# Tuning an antibody against JST12_15005, variant by variant

The target is the putative regulatory protein JST12_15005 from Armatimonadota.

Target sequence: MSPILNVGFNNYVVTDKVVALVSSESAPMRRMVQILRKEGKVIDATQGRRTRSVLFTSGDGIVLSAISQETLAKRLTGGDNTVGESEEDEE

Starting antibody Fv, numbered sequentially along each chain: VH: QVQLQQSGAELMKPGASVKISCKATGYTFTVLFIEWVKQRPGHGLEWIGEIFIGSAITHYNEKFKGKATFTADKSSNTAYMQLSSLTSEDSAVYYCARNRFLSPFAMGYWGQGTSVTVSS VL: DIKMTQSPSSMYASLGERVTITCKASQDLVDFLNWFQQKPGKSPKTLIYRASSLADGVPSRFSGSGSGQDYSLTISSLEYEDMGIYYCLQSYDYPRTFGSGTKLEIK

Here is the predicted structure of the unmutated complex.
């Protein structure tokens, strides 16, 4: 398992610090993101693209990614982490 | 191990207020919502609302605004729900629940429940 | 509010039978649908997350399926310990809403 996870646009998260990985599409999730953004607890790795997943970290914050939770989960479970760019929602 | 421990059963008189606690242990996430759920016989499960422990920001089901008030103590990872102006309609088992790894808001962990009985 | 129509409200089934319980939502949930089991006198136990993901410690005879507005919980081969009340929950929009429950009993 790679010690770092590519979350898109050459942004990386330390794999051991990822606690949860979820879709961002629900109203409760969007509200949580808004709350945490106002508190300065959001690392935005989307480059302005549509957020597809939210990574919860063992620290105080979350990471937003334009890569789907399915793709990131594959990378975490021993999948191909060699791609340096977001790919799933870049169509 | 994630556990939610709720305060004990309450026997209350009409018009009183009661405060139920829900202490989370085994906590590994910095983002913690506590969900509150009501269960009456024959009425199934009803979502009362939620509180984000970190900032004490709340969201209530409109049906329960004015009835339920949420507070939290983030230093002890404890959420509280106060029920005011109790009536027999408030007699129920009240659960707290929290999110689970990989599925926040899914109520992956449930407290043991707190029975509130309002005598008439 | 998103309305959750759960069916049947109760059912009898035989040991080893395949059992299916359904929830229909009044709008697309984008798979933000969970299933719970509640045995008498116990707290609800989470069976399925995100429409189809099996929770830790839940037997593999349980599965979730569906998308959009239509979701199902299936028990492939019913066992005595599966008796109880089953609920679905949508977590797509506020307020969160449960189905009315399905009571499952063995003949």
């Amino acid at each position: 398992m790679s010690p770092i996870l590519n979350v898109g646009f050459n942004n990386y998260v330390v794999t051991d610090k990822v606690v949860a990985l979820v879709s961002s599409e629900s109203a409760p999730m969007r509200r949580m993101v808004q709350i945490l953004r106002k508190e300065g607890k959001v690392i935005d790795a989307t480059q302005g693209r549509r957020t597809r997943s939210v990574l919860f970290t063992s620290g105080d914050g979350i990471v937003l990614s334009a890569i789907s939770q399915e793709t990131l989960a594959k990378r975490l479970t021993g999948g191909d982490n060699t791609v340096g760019e977001s790919e799933e929602d870049e169509e | 191990q994630v556990q939610l421990q709720q305060s004990g059963a309450e026997l209350m008189k009409p018009g009183a207020s009661v405060k139920i606690s829900c202490k989370a242990t085994g906590y590994t996430f910095t983002v913690l919502f506590i969900e509150w759920v009501k269960q009456r016989p024959g009425h199934g499960l009803e979502w009362i609302g939620e509180i984000f422990i970190g900032s004490a920001i709340t969201h209530y089901n409109e049906k329960f605004k004015g009835k339920a008030t949420f507070t939290a103590d983030k230093s002890s990872n404890t959420a509280y729900m106060q029920l005011s102006s109790l009536t027999s309609e408030d007699s129920a088992v009240y659960y707290c629940a929290r999110n689970r790894f990989l599925s926040p808001f899914a109520m992956g962990y449930w407290g043991q429940g707190t029975s509130v009985t309002v005598s008439s | 509010d998103i309305k959750m129509t759960q069916s049947p409200s109760s059912m009898y089934a035989s040991l080893g039978e395949r059992v299916t319980i359904t929830c229909k939502a009044s709008q697309d949930l984008v798979d933000f649908l969970n299933w719970f089991q509640q045995k008498p006198g116990k707290s609800p136990k989470t069976l399925i997350y995100r429409a189809s993901s099996l929770a830790d410690g839940v037997p593999s005879r349980f599965s979730g399926s569906g998308s959009g507005q239509d979701y199902s919980l299936t028990i492939s081969s019913l066992e005595y310990e599966d008796m109880g009340i089953y609920y679905c929950l949508q977590s797509y929009d506020y307020p969160r809403t449960f189905g009315s429950g399905t009571k499952l009993e063995i003949k």

All structures and binding changes described here are computed predictions rather than experimental observations.

## 1. What does heavy-chain F29E + heavy-chain I57L + light-chain D93L do?

Prediction: The combination comes out behind the starting design. Originally, heavy-chain I57 rests on target I35, light-chain D93 grazes the target, and heavy-chain F29 makes no lasting contact. The variant cannot be placed reliably on the target, and no single substitution can be blamed.

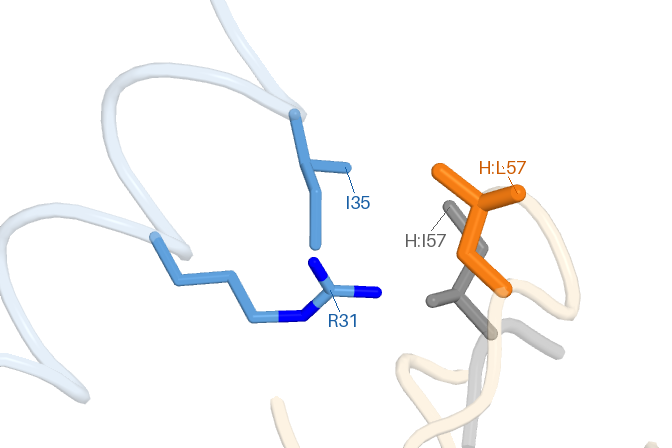
Heavy-chain I57L near target R31 and I35, with the old side chain gray, the new one orange and target residues blue. Throughout, dashed lines are the polar contacts of just the one model drawn; the text counts only contacts that most of the models share.

## 2. How does light-chain Y94M fare?

Prediction: It is expected to reduce affinity. The tyrosine lies against target A27, P28 and R31, while methionine yields no convincing binding arrangement. A broad, rigid ring may suit this helical patch better than a flexible chain.

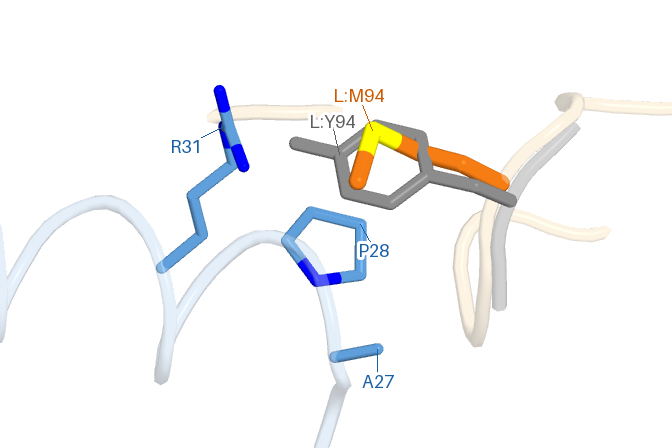
Light-chain Y94M, overlaid on the earlier pose, with target A27, P28 and R31.

## 3. What about light-chain D93Y?

Prediction: This variant is predicted to bind more weakly. The aspartate only brushes target A27 and P28, yet with tyrosine the antibody's placement becomes uncertain. Such faint contacts do not explain the loss.

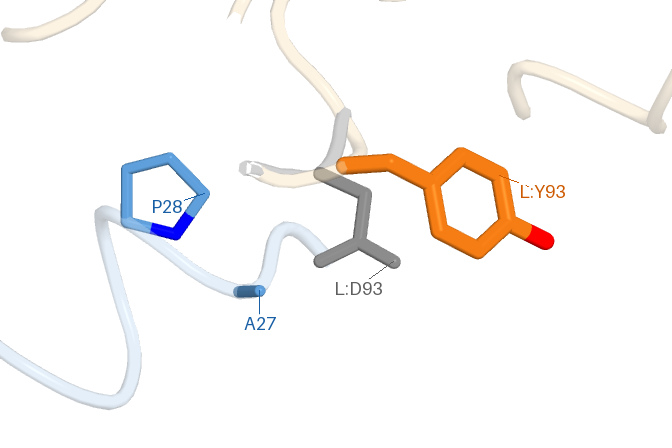
Light-chain D93Y, overlaid on the earlier pose, with target A27 and P28.

## 4. What comes of heavy-chain I57E + heavy-chain F101K + light-chain R96Y?

Prediction: Together they are expected to enhance affinity, and this variant becomes the working design. Heavy-chain E57 keeps the isoleucine's contact with target I35 and adds salt bridges to target R31 and K38, pairing its negative charge with their positive ones.

Heavy-chain K101 leans on target V19, as the phenylalanine did. Light-chain Y96 settles against target P28, which the arginine hardly reached. These gains plausibly outweigh lost contacts between heavy-chain V31 and target F56 and between light-chain F32 and target E25, though each substitution's share is unknown.

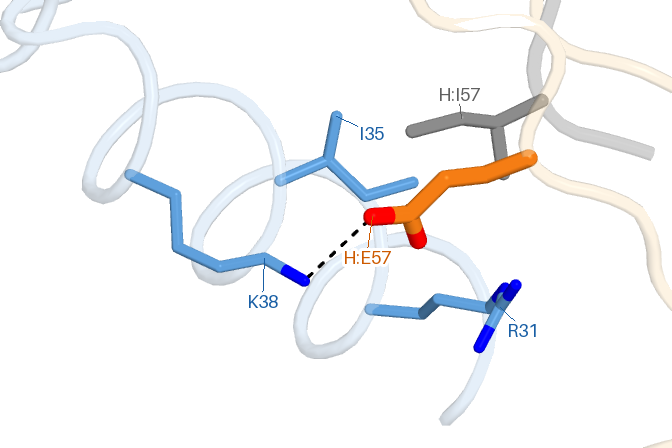
Heavy-chain I57E with target R31, I35 and K38.

## 5. How does light-chain D93M compare?

Prediction: It falls behind the working design. Methionine skims target A27 and loses the aspartate's faint touch on P28. Leucine, tyrosine and methionine here have all appeared in losing variants, so the aspartate may help shape its loop or favor an exposed position.

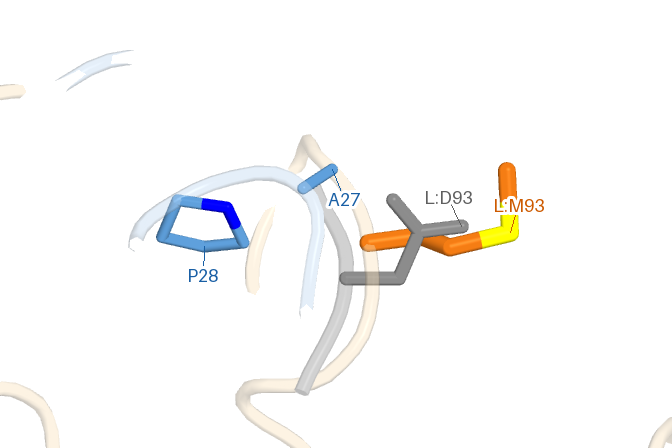
Light-chain D93M with target A27 and P28.

## 6. What happens with heavy-chain F105M?

Prediction: The substitution is predicted to be harmful. The phenylalanine has no persistent target contact in the working design, whereas methionine reaches target P28. That added contact does not account for the result; perhaps the ring supports the antibody's own loops.

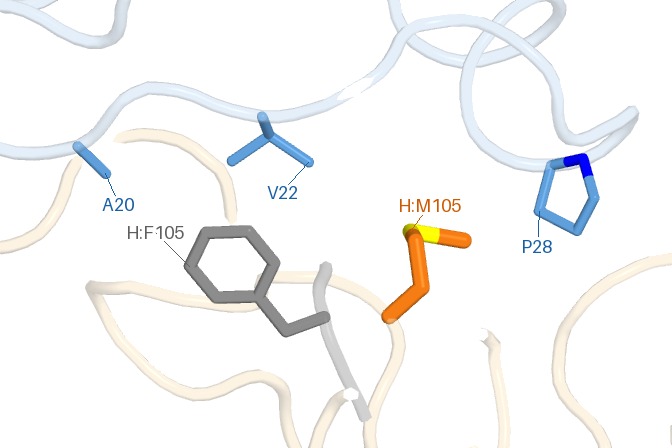
Heavy-chain F105M with target A20, V22 and P28.

## 7. What is the effect of light-chain R50K?

Prediction: It is predicted to be harmless, but brings no gain and is not kept. A glancing contact with target V22 gives way to one with S23, and the positive charge remains.

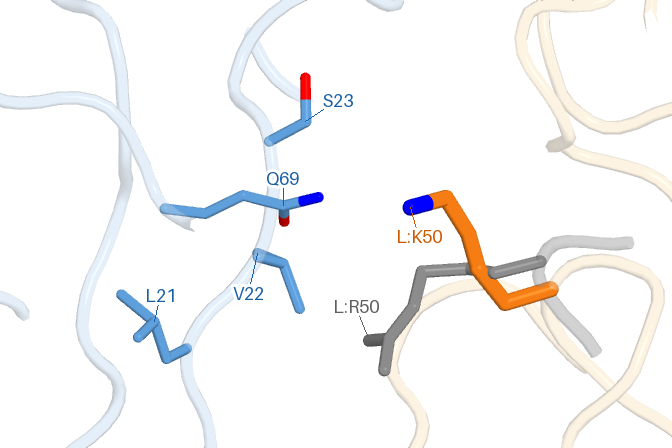
Light-chain R50K with target L21, V22, S23 and Q69.

## 8. How does heavy-chain P104E fare?

Prediction: Weaker binding is expected. The proline nestles against target M29 and F56, and the glutamate variant finds no dependable fit. A charge is probably unwelcome on this hydrophobic surface, and removing proline may also loosen the loop.

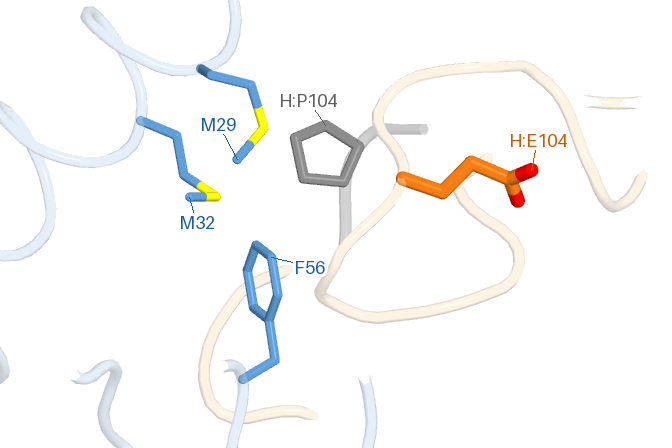
Heavy-chain P104E, overlaid on the earlier pose, with target M29, M32 and F56.

## 9. What does light-chain V30K do?

Prediction: It comes out ahead and joins the working design. Valine and lysine both only graze target E25, so packing offers no explanation. Attraction between the positive lysine and negative glutamate, which can act without close contact, is a plausible reason.

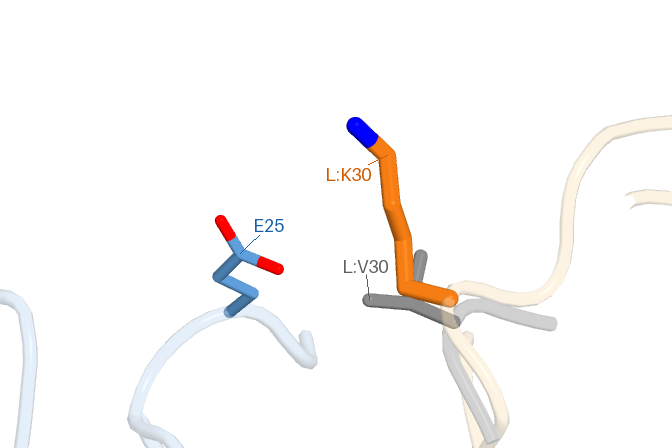
Light-chain V30K with target E25.

## 10. What about heavy-chain T30S?

Prediction: Affinity is expected to stay about level, and threonine is retained. Both side chains sit against target D60, suggesting that threonine's extra methyl group contributes little.

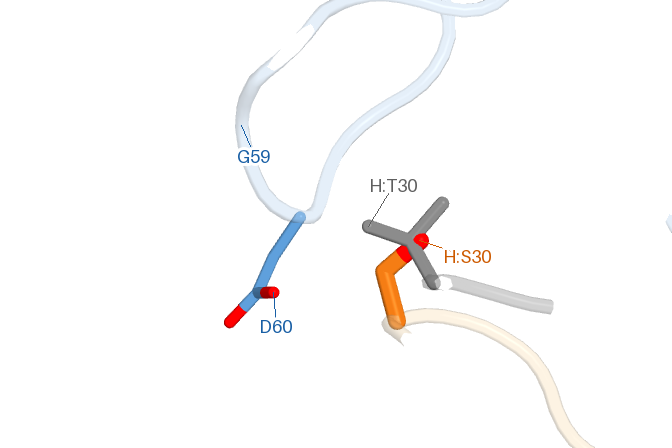
Heavy-chain T30S with target G59 and D60.

## 11. What happens with light-chain F32W?

Prediction: The variant is predicted to bind more tightly and is carried forward. Phenylalanine touches target S23 and S26. Tryptophan spreads across V22, E25, S26 and M29 and hydrogen-bonds to the E25 backbone, while light-chain K30 now rests against that same glutamate. The larger ring system probably helps by covering more surface and supplying a hydrogen-bond donor that phenylalanine lacks.

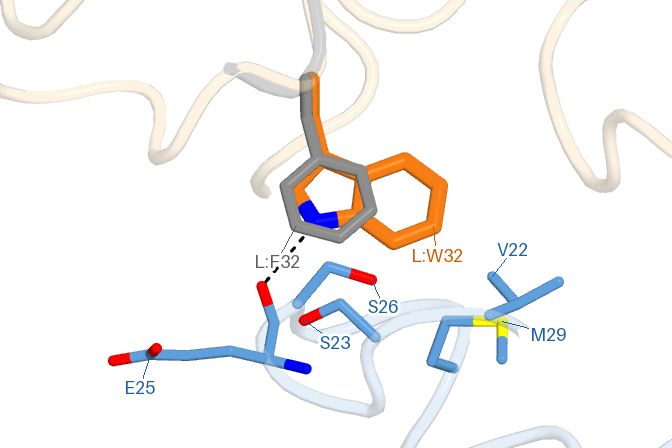
Light-chain F32W with target V22, S23, E25, S26 and M29.

## 12. How does light-chain R50S compare?

Prediction: It comes out roughly even, so arginine stays. Serine gives up the marginal contact with target V22. With lysine also tolerated, neither length nor charge seems important here.

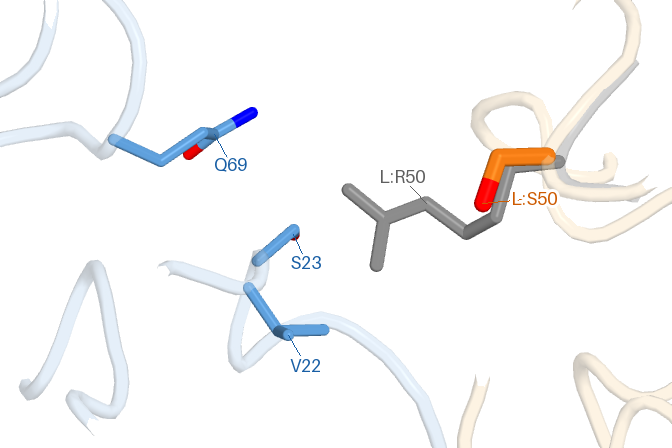
Light-chain R50S with target V22, S23 and Q69.

## 13. What is the effect of light-chain S91Q?

Prediction: Reduced affinity is expected. Either residue just skirts target S26 and P28, but with glutamine, heavy-chain P104 loses contact with target M29. The longer side chain may disturb neighboring packing.

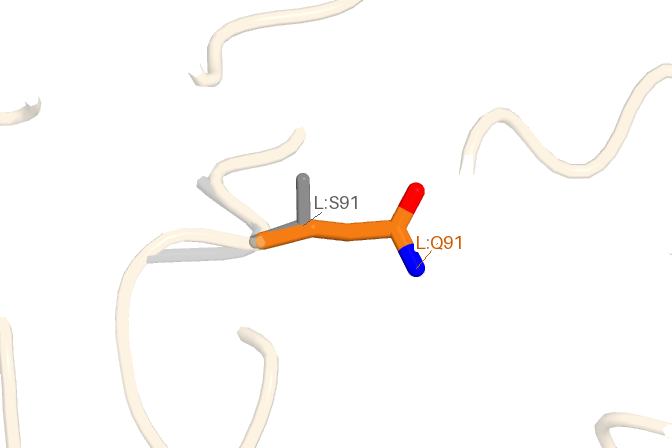
Light-chain S91Q, with no target residue near enough to be drawn.

## 14. What comes of heavy-chain V31I + light-chain W32F + light-chain Y92F?

Prediction: This set is predicted to be harmful. Heavy-chain I31 trades target M32 for F56 while keeping L36. Returning to light-chain F32 gains target S23 but gives up V22 and E25, including the hydrogen bond. Light-chain F92 keeps its backbone hydrogen bond to target A27 but also loses E25.

Elsewhere, heavy-chain F29 and P104 part from target F56 and V22, respectively. Given variant 11, removing the tryptophan likely contributes, although the other substitutions may too.

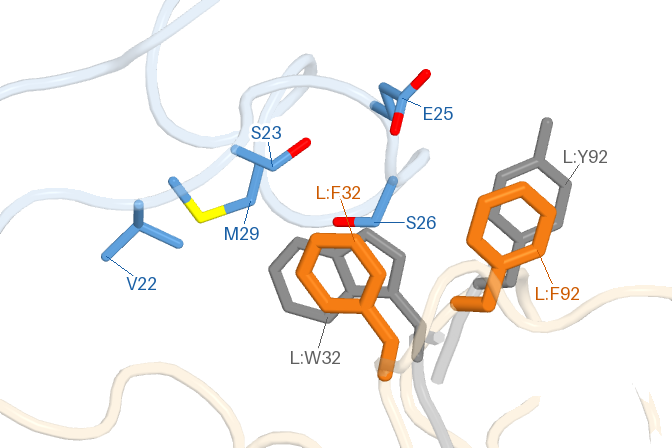
Light-chain W32F + Y92F with target V22, S23, E25, S26 and M29.

## 15. What does heavy-chain V31I + heavy-chain F33I + light-chain Y92I do?

Prediction: The trio comes out behind. Heavy-chain I31 adds target F56, and heavy-chain F52 and P104 gain target M32. However, heavy-chain I33 scarcely reaches M32, where phenylalanine covered both it and target I35. Light-chain I92 keeps the backbone bond to target A27 but loses E25.

Light-chain W32 also loses its hydrogen bond, and heavy-chain L102 leaves target A20. Removing the aromatic rings may cost more than the new packing returns, but the effects cannot be separated.

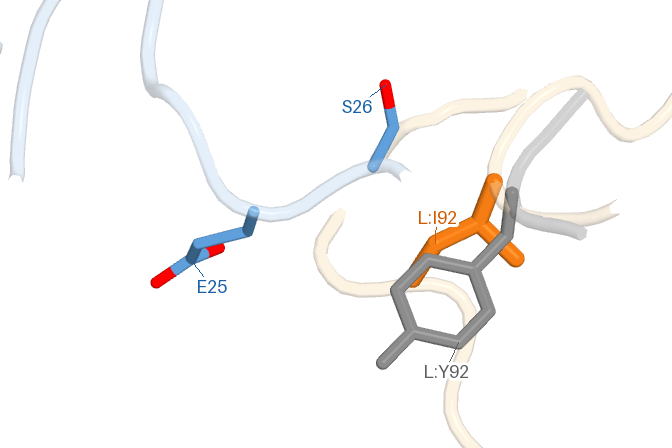
Light-chain Y92I with target E25 and S26.

## 16. How does heavy-chain L102V fare?

Prediction: It is predicted to be helpful and is kept. Valine meets target A20 as leucine did, and neighboring heavy-chain K101 gains a hydrogen bond to the backbone of target G59. Meanwhile, heavy-chain F29 loses target F56, and heavy-chain V31 and F105 lose target M32. The shorter side chain may let its loop settle well enough to offset those losses.

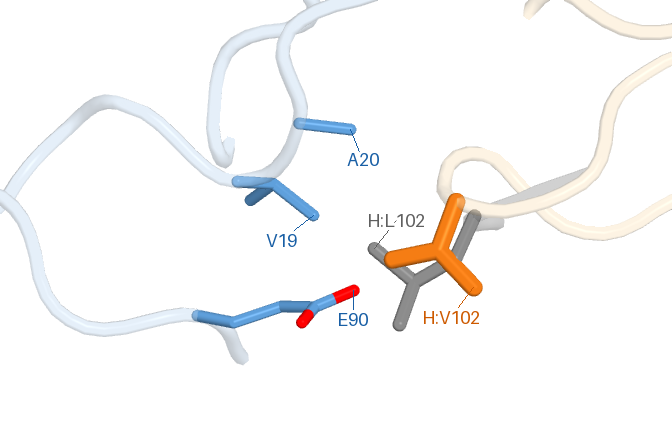
Heavy-chain L102V with target V19, A20 and E90.

## What this target wants from a binder

Variant 16 is the best design, far ahead of the start in the prediction. It carries heavy-chain I57E + F101K + L102V and light-chain V30K + F32W + R96Y.

Final sequence: VH: QVQLQQSGAELMKPGASVKISCKATGYTFTVLFIEWVKQRPGHGLEWIGEIFIGSAETHYNEKFKGKATFTADKSSNTAYMQLSSLTSEDSAVYYCARNRKVSPFAMGYWGQGTSVTVSS VL: DIKMTQSPSSMYASLGERVTITCKASQDLKDWLNWFQQKPGKSPKTLIYRASSLADGVPSRFSGSGSGQDYSLTISSLEYEDMGIYYCLQSYDYPYTFGSGTKLEIK

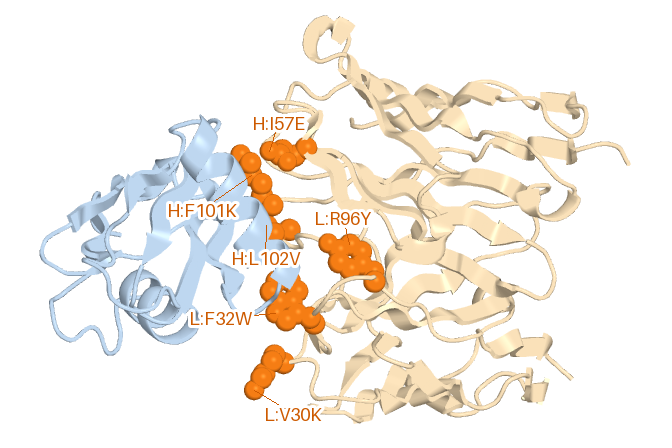
The final complex, with the target pale blue, the antibody pale orange and substituted side chains as orange spheres.

The predictions favor a hydrophobic center. Heavy-chain F33 and F52 cover the target helix at M32, I35 and L36, heavy-chain P104 meets target V22, M29 and F56, and compact heavy-chain V102 suits target A20. Light-chain aromatics W32, Y92, Y94 and Y96 line the target from V22 to R31, with the tryptophan adding a hydrogen bond.

Around that center, they favor complementary charges: light-chain K30 beside target E25, and heavy-chain E57 between target R31 and K38. Heavy-chain K101 hydrogen-bonds to the target backbone at T57 and G59, though it was only introduced together with heavy-chain E57 and light-chain Y96.

Light-chain R50 and heavy-chain T30 tolerate the replacements tried. The predictions argue against glutamate at heavy-chain 104, methionine in place of heavy-chain F105 or light-chain Y94, bulky hydrophobic residues at light-chain 93, and the longer glutamine at light-chain 91.